The target, a bacterial protein of the glucose-6-phosphate isomerase family, has the sequence: MSTLYPGKVGDEFIFTRGHIHAVSDRPEIYVRQSGRGVMLMELEDGTVRAEPMTPNSVVYVAPHWIHRSVNVGAEPLITLFCYPADAGQDYAIIERAGGIRDLIVDDGTGGWKQVPNPRYRFRSTATGATE

The starting design, an 88-residue minibinder, has the sequence: GKIIRLNGATPDLDESDFSEEEIELIVPPENLNLQAFDTLAEREGLEIYNRKAKITFVGSKGNAFVADAEVIYDLKKKELILKMKKRN

Backbone model:
């Protein structure tokens, strides 16, 4: 179970650190329990998806996705998650690139939007290369 | 229907898999937060917790699709079952 309290830094909604599974072929399932969230996801090739987590939502995160939860609501985002126990977690992949490729920000209307991360540098230039 | 156990590498699914048959995704107890799911079922007074859901599948190729599903937690077996319904 994960609890992510609401808030923002500037216009960017509060998010979990995020990770990719250390055993790269392991998926994950997120069952939204309460609150409103976004599952922000990135493949190493630069593909990004932002999937809403709203009432009655479940998100299946296939293998190889870097992923993080974002709280876009006014109440705690509570999720139940499950994955193969041997999956592990690699948090450093996000830090090495200066963050995840996109940010989730307040759109000024009570909603949210995706915008490019201005600090993102390394993953798009390092595809197929070591750190 | 097709049964997939979430206990290791999971095959890619695409939208056409859901149009031909129901799919069950089974999460065994070793891959669950049992305390959280047990509490949910016990609060409802049920041996089997069952809720309707919409599952967003985000595939390893970057494609995504939404399926109607039942989220089922069996308190005796300690398994989470996602029954995705055949699409349209």
């Amino acid at each position: 179970m994960s609890t992510l309290y609401p808030g923002k830094v500037g216009d960017e909604f509060i998010f979990t650190r995020g990770h990719i599974h250390a055993v790269s072929d392991r998926p994950e399932i997120y069952v939204r329990q309460s609150g409103r969230g976004v599952m922000l996801m990135e493949l190493e090739d630069g593909t990004v998806r932002a999937e809403p987590m709203t009432p009655n939502s479940v998100v299946y995160v296939a293998p190889h996705w870097i992923h993080r939860s974002v709280n876009v609501g006014a109440e705690p985002l509570i999720t139940l998650f499950c994955y193969p126990a041997d999956a592990g977690q690699d948090y450093a992949i996000i830090e090495r690139a200066g963050g995840i490729r996109d940010l989730i920000v307040d759109d000024g209307t009570g909603g949210w939007k995706q915008v490019p991360n201005p600090r993102y540098r390394f993953r798009s230039t390092a595809t197929g290369a070591t750190e | 229907g097709k049964i997939i156990r979430l206990n290791g590498a999971t095959p890619d699914l695409d939208e056409s898999d859901f149009s031909e048959e129901e799919i069950e995704l089974i999460v065994p107890p070793e891959n669950l937060n049992l305390q959280a799911f047990d509490t949910l079922a016990e609060r409802e007074g049920l041996e089997i917790y069952n809720r309707k859901a919409k599952i967003t599948f985000v595939g390893s190729k970057g494609n995504a699709f939404v399926a109607d599903a039942e989220v089922i937690y069996d308190l005796k077996k300690k398994e989470l079952i996602l029954k995705m319904k055949k699409r349209n």

The site is a set of target β-strands and their adjoining loops. Binder residues 54 to 58, in strand 4, pair backbone to backbone with the target between N56 and A62. Nearby, binder L6, V27, L32 and L82 meet a largely nonpolar patch formed by target P27, I29, C82, Y83 and P84. All structures and outcomes here are computed, and none is measured in an experiment.

Modeling suggests that, with L6E, A9V, P29A and A53V, the binder loses much of its affinity. The variant cannot be placed reliably on the target. Of the four original residues, only L6 makes substantial contact, lying against target P27, I29, Y83 and P84. A charge on this nonpolar patch is a plausible cause, although its effect cannot be separated from the others.

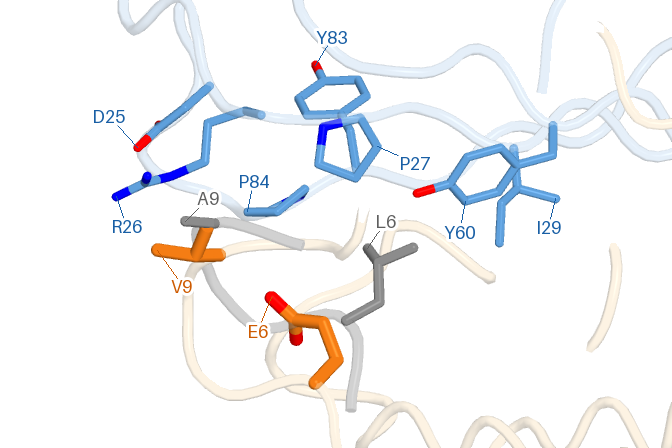
L6E and A9V, overlaid on the earlier pose near target D25, R26, P27, I29 and Y83, with old side chains gray, new ones orange and target residues blue. Throughout, dashed lines are the polar contacts of just the one model drawn; a bond that most other predictions lack is treated as absent in the text.

With V27M, L32F, N33K and Q35E, predicted binding rises above that of the starting design. Binder M27 reaches target I29 as well as C82, and F32 extends from C82 onto Y83 and P84. Binder K33 rests against target Y83 and A85 and forms a backbone hydrogen bond with Y83, while E35 makes no lasting contact. The larger side chains appear to cover the patch more fully, even as binder L6 withdraws from much of it. All four substitutions are carried forward.

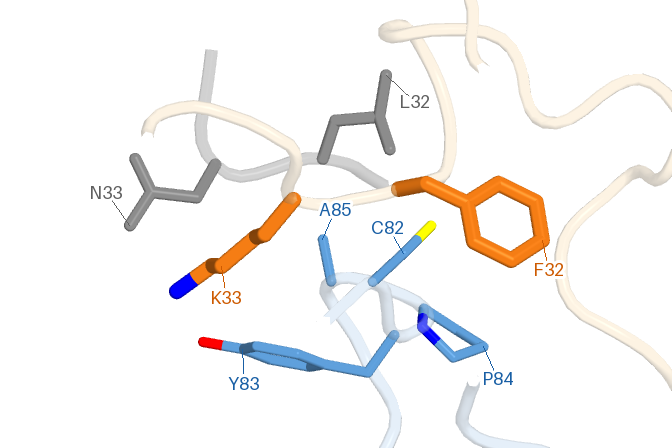
N33K and L32F beside target C82, Y83, P84 and A85, with the old binder overlaid on the new pose.

In terms of predicted binding, F57D is a large step backward from the best design so far. Both side chains touch target Y60, but aspartate offers a small charged group where phenylalanine offers a broad nonpolar ring. Aspartate is also a poor strand former, so it may weaken both the packing and the pairing strand.

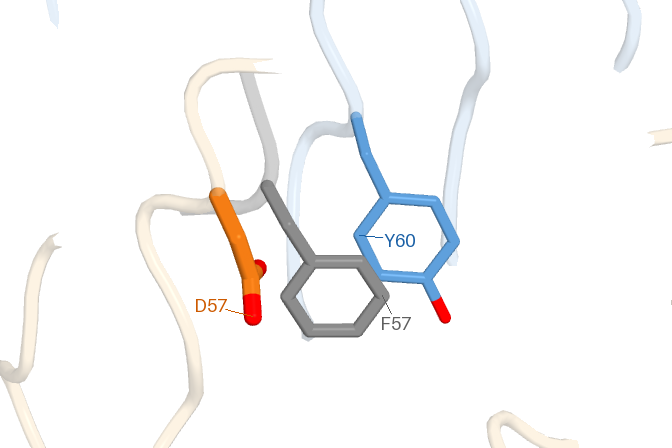
F57D beside target Y60.

Upon K54R, F57L, A64P and L80R, modeled affinity falls sharply, and no dependable bound arrangement emerges. The original residues all engage the target: K54 pairs with N56 and V58, F57 meets Y60, A64 meets R49, and L80 meets C82. A proline in a strand or a charge in place of leucine could each disturb the fold, but the cause is unresolved.

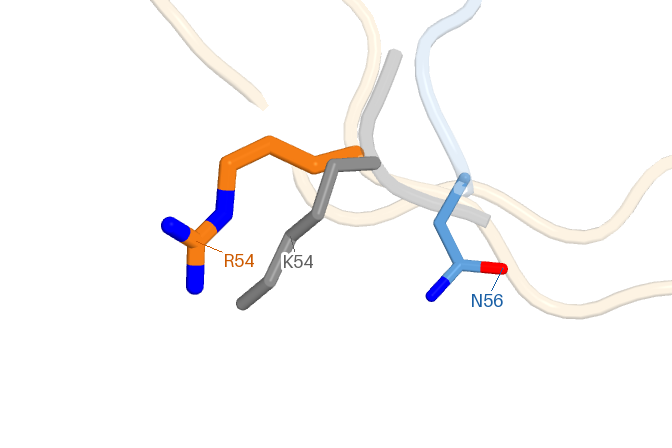
K54R beside target N56.

R51N brings predicted binding down relative to the best design so far. Binder R51 has no persistent target contact at this stage, and the asparagine only grazes target N56, so the contacts do not explain the loss.

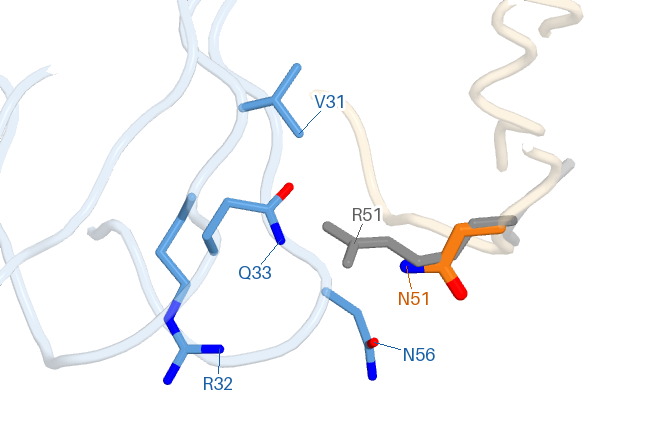
R51N with target V31, R32, Q33 and N56.

For computed binding, the combination of F32Y, L34N, K52L and A64V is a step backward. Each new side chain keeps its predecessor's partners, but two hydrogen bonds disappear elsewhere, from binder T10 to target D25 and from binder G62 to target R49. The polar groups added at positions 32 and 34 may suit the surface around target C82 poorly, though neither is tested alone.

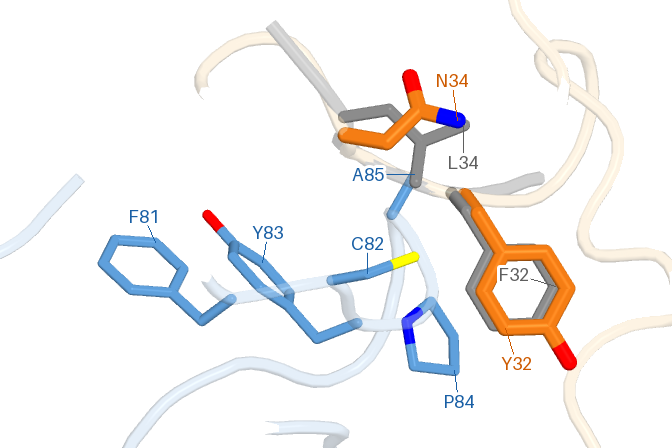
F32Y and L34N beside target F81 through A85.

Modeling suggests that V58Y costs the binder much of its affinity. Binder V58 sits against target M41, E51 and W65. Tyrosine keeps these contacts and the backbone pairing, reaches target R49 and V59, and hydrogen bonds to E51. However, binder A64 loses target R49, and binder L40 loses target L80. The ring is probably too bulky for this position, and its added contacts do not compensate.

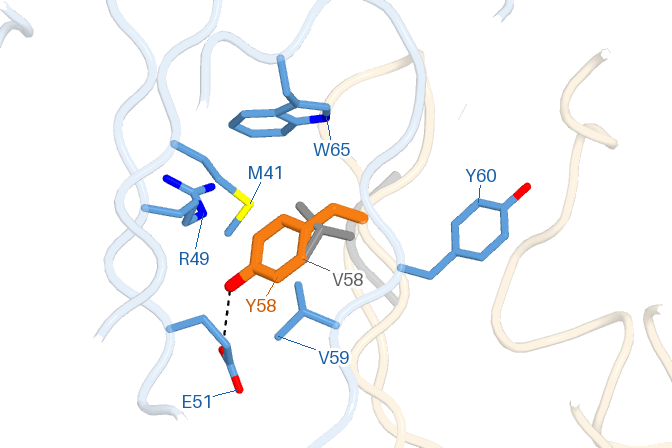
V58Y among target M41, R49, E51, V59, Y60 and W65.

With P11L, K33R, G59I and L82V, predicted binding drops far below that of the best design so far. The new residues at 11, 33 and 59 keep the same partners, but the shorter V82 no longer reaches target I29, and binder T10 loses target D25 and P63. Lost packing and a less flexible backbone at position 59 could both contribute.

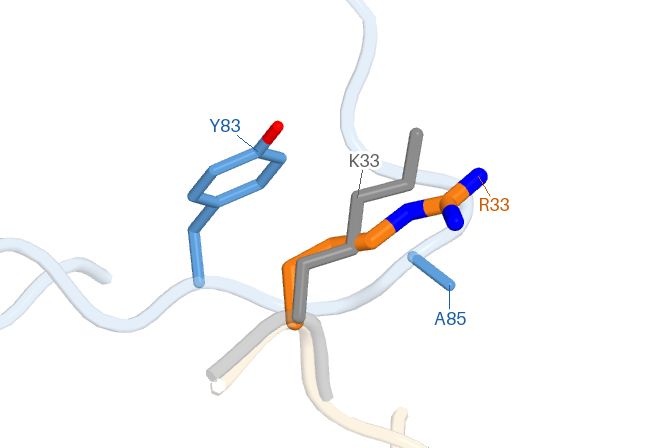
K33R beside target Y83 and A85.

The pair F32L and L34Q is a setback for predicted binding. Binder L32 holds target C82 but gives up Y83 and P84, and Q34 loses C82. The backbone bond from binder K33 to target Y83 also disappears, as do the contacts of binder T10 with target D25 and P63. Together, the two substitutions seem to loosen strand 3 by removing nonpolar surface.

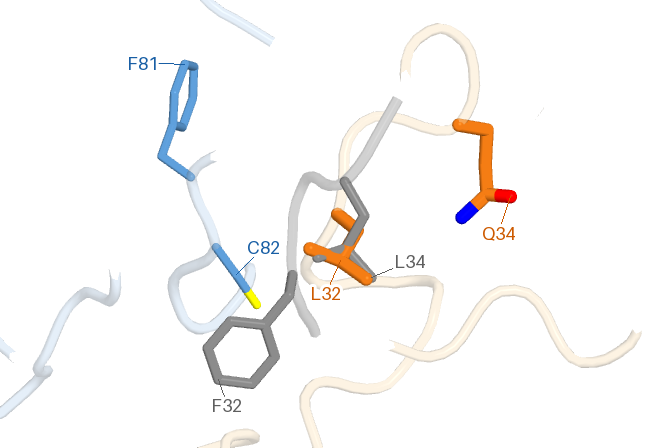
F32L and L34Q beside target F81 and C82, with the old binder overlaid on the new pose.

Upon T10N and A36G, the binder is predicted to gain a great deal of affinity. Like threonine, N10 hydrogen bonds to target D25 and Y60 and touches P63, while G36 largely gives up the alanine's contact with target M1. The gains appear in neighboring residues: binder E35 pairs with the backbone of target M1, T39 lies against M1, and F37 reaches target F81. Glycine may let this loop settle closer, but the two effects are not separated. Both substitutions are carried forward.

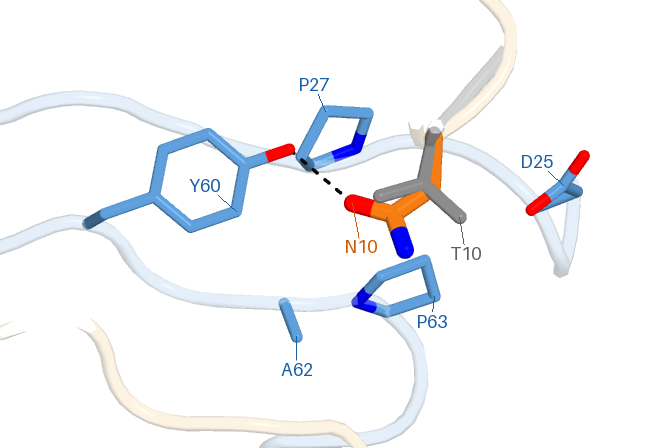
T10N among target D25, P27, Y60, A62 and P63.

With P11F, F37L, L40I and K54F, computed binding falls steeply against the best design so far. Binder F37 spans target V31, L80 and F81, whereas leucine only brushes L80. Binder I40 shifts from target Q33 to L80, and N10, next to the new F11, loses target D25, Y60 and P63. Binder F54 adds contact with target N56 and S57, apparently too little to offset these losses.

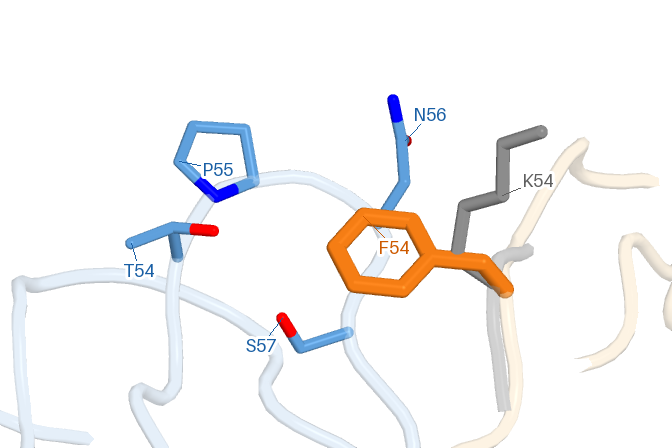
K54F beside target T54, P55, N56 and S57.

In predicted binding, N31H, V58F, L80Y and L82Y together are a large step backward. The new residues at 31, 80 and 82 keep their partners. Binder F58, like the earlier tyrosine, spreads onto target R49 and V59, and this time the backbone bonds to target Y60 and A62 are lost. This fits the inference that a ring crowds position 58, although the other substitutions may contribute.

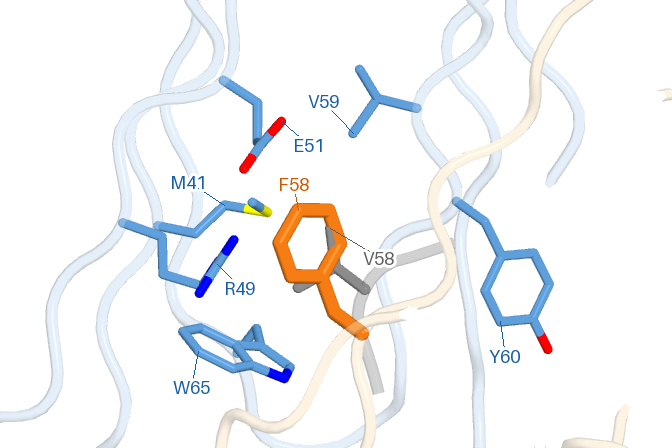
V58F among target M41, R49, E51, V59, Y60 and W65.

Modeling suggests that the binder gains affinity with A69V. The alanine, in strand 5, makes no regular target contact, while valine lightly touches target V58, and binder A53 now rests on target N56. Valine favors β-structure and may steady the sheet beside the pairing strand, since the direct contact seems too slight to explain the gain. The substitution is carried forward.

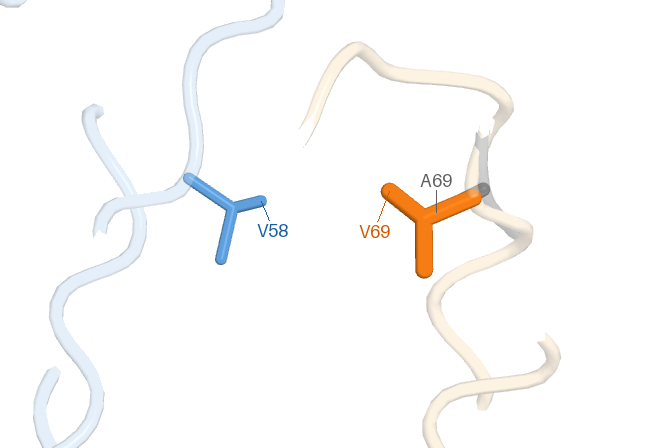
A69V near target V58.

With K33F, L34W, L80P and L82M, predicted binding is far below that of the best design so far. Binder F33, W34 and M82 keep their predecessors' partners, but P80 loses target C82. Elsewhere, binder E35, F37 and R51 lose their respective contacts with target M1, F81 and Q33. Proline lacks the amide hydrogen needed for sheet pairing, so distortion of strand 6 is one possible cause.

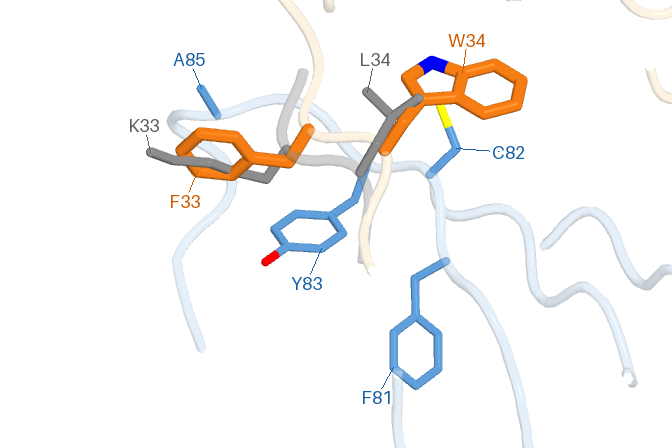
K33F and L34W beside target F81, C82, Y83 and A85.

A64P with L82W is a major setback for modeled binding. Binder W82 extends beyond target I29 to V31, V58 and C82, while binder F32 and L34 lose target C82 and F37 loses target V31. The tryptophan appears to displace its neighbors. Binder P64 still touches target R49, but may also strain its own strand.

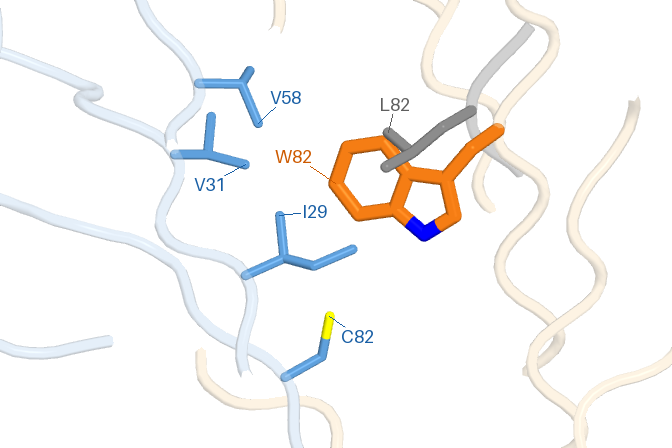
L82W among target I29, V31, V58 and C82.

Upon E35K, the binder is predicted to retain about the same affinity. Lysine keeps the backbone bonds to target M1 and F81, and trades the glutamate's hydrogen bond to target Y83 for packing against it. Tolerance of a charge reversal suggests that this position works mainly through its backbone. The substitution is not carried forward.

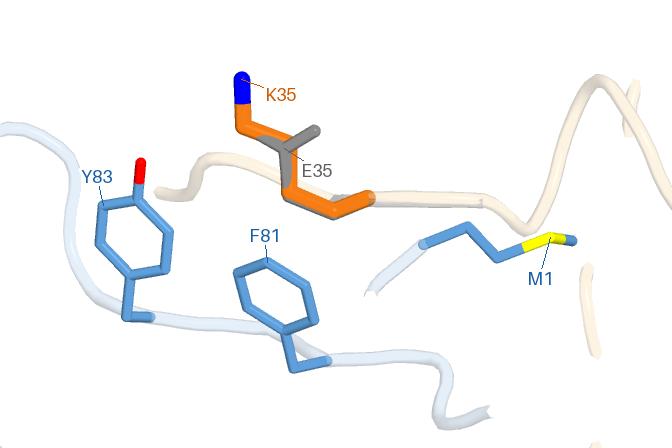
E35K beside target M1, F81 and Y83.

The best design overall carries T10N, V27M, L32F, N33K, Q35E, A36G and A69V. It has a confidently modeled interface and is predicted to bind far better than the starting design. Its sequence is: GKIIRLNGANPDLDESDFSEEEIELIMPPENFKLEGFDTLAEREGLEIYNRKAKITFVGSKGNAFVADVEVIYDLKKKELILKMKKRN

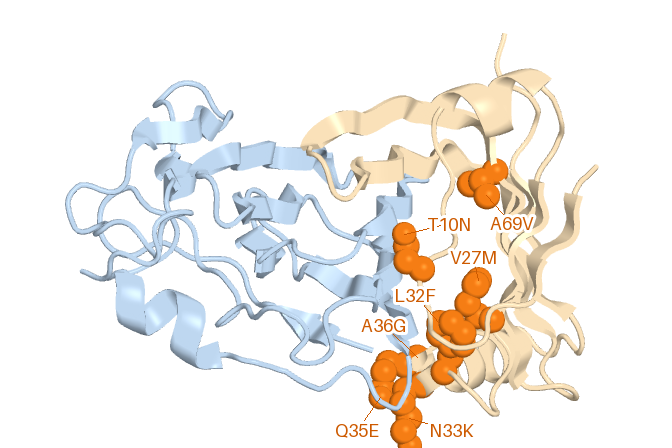
The final complex, with the target pale blue, the binder pale orange and the side chains that differ from the start as orange spheres.

The predictions favor a binder that pairs with this target's backbone in two places. Binder residues 54 to 58 run along target N56 to A62, with an aromatic F57 against target Y60 and a compact V58 against target M41, E51 and W65. Binder residues 31, 33 and 35 bond to target A85, Y83, F81 and M1, and position 35 accepts either charge. The nonpolar surface around target I29, V31 and L80 to P84 appears to suit phenylalanine at binder positions 32 and 37, methionine at 27, and leucine at 34, 80 and 82, although this evidence comes from combined substitutions. The predictions also favor N10 together with G36, valine at 69, and arginine at 51, which in the final model hydrogen bonds to target R32 and Q33.

The clearest substitutions to avoid are aspartate at binder position 57, tyrosine at 58 and asparagine at 51, each of which lowers predicted binding on its own. Prolines in strands, polar residues at 34 and large rings at 82 occur only in variants predicted to bind less well, but always alongside other changes. Throughout, the models favor side chains that fill the available space while leaving the backbone pairing and neighboring contacts intact.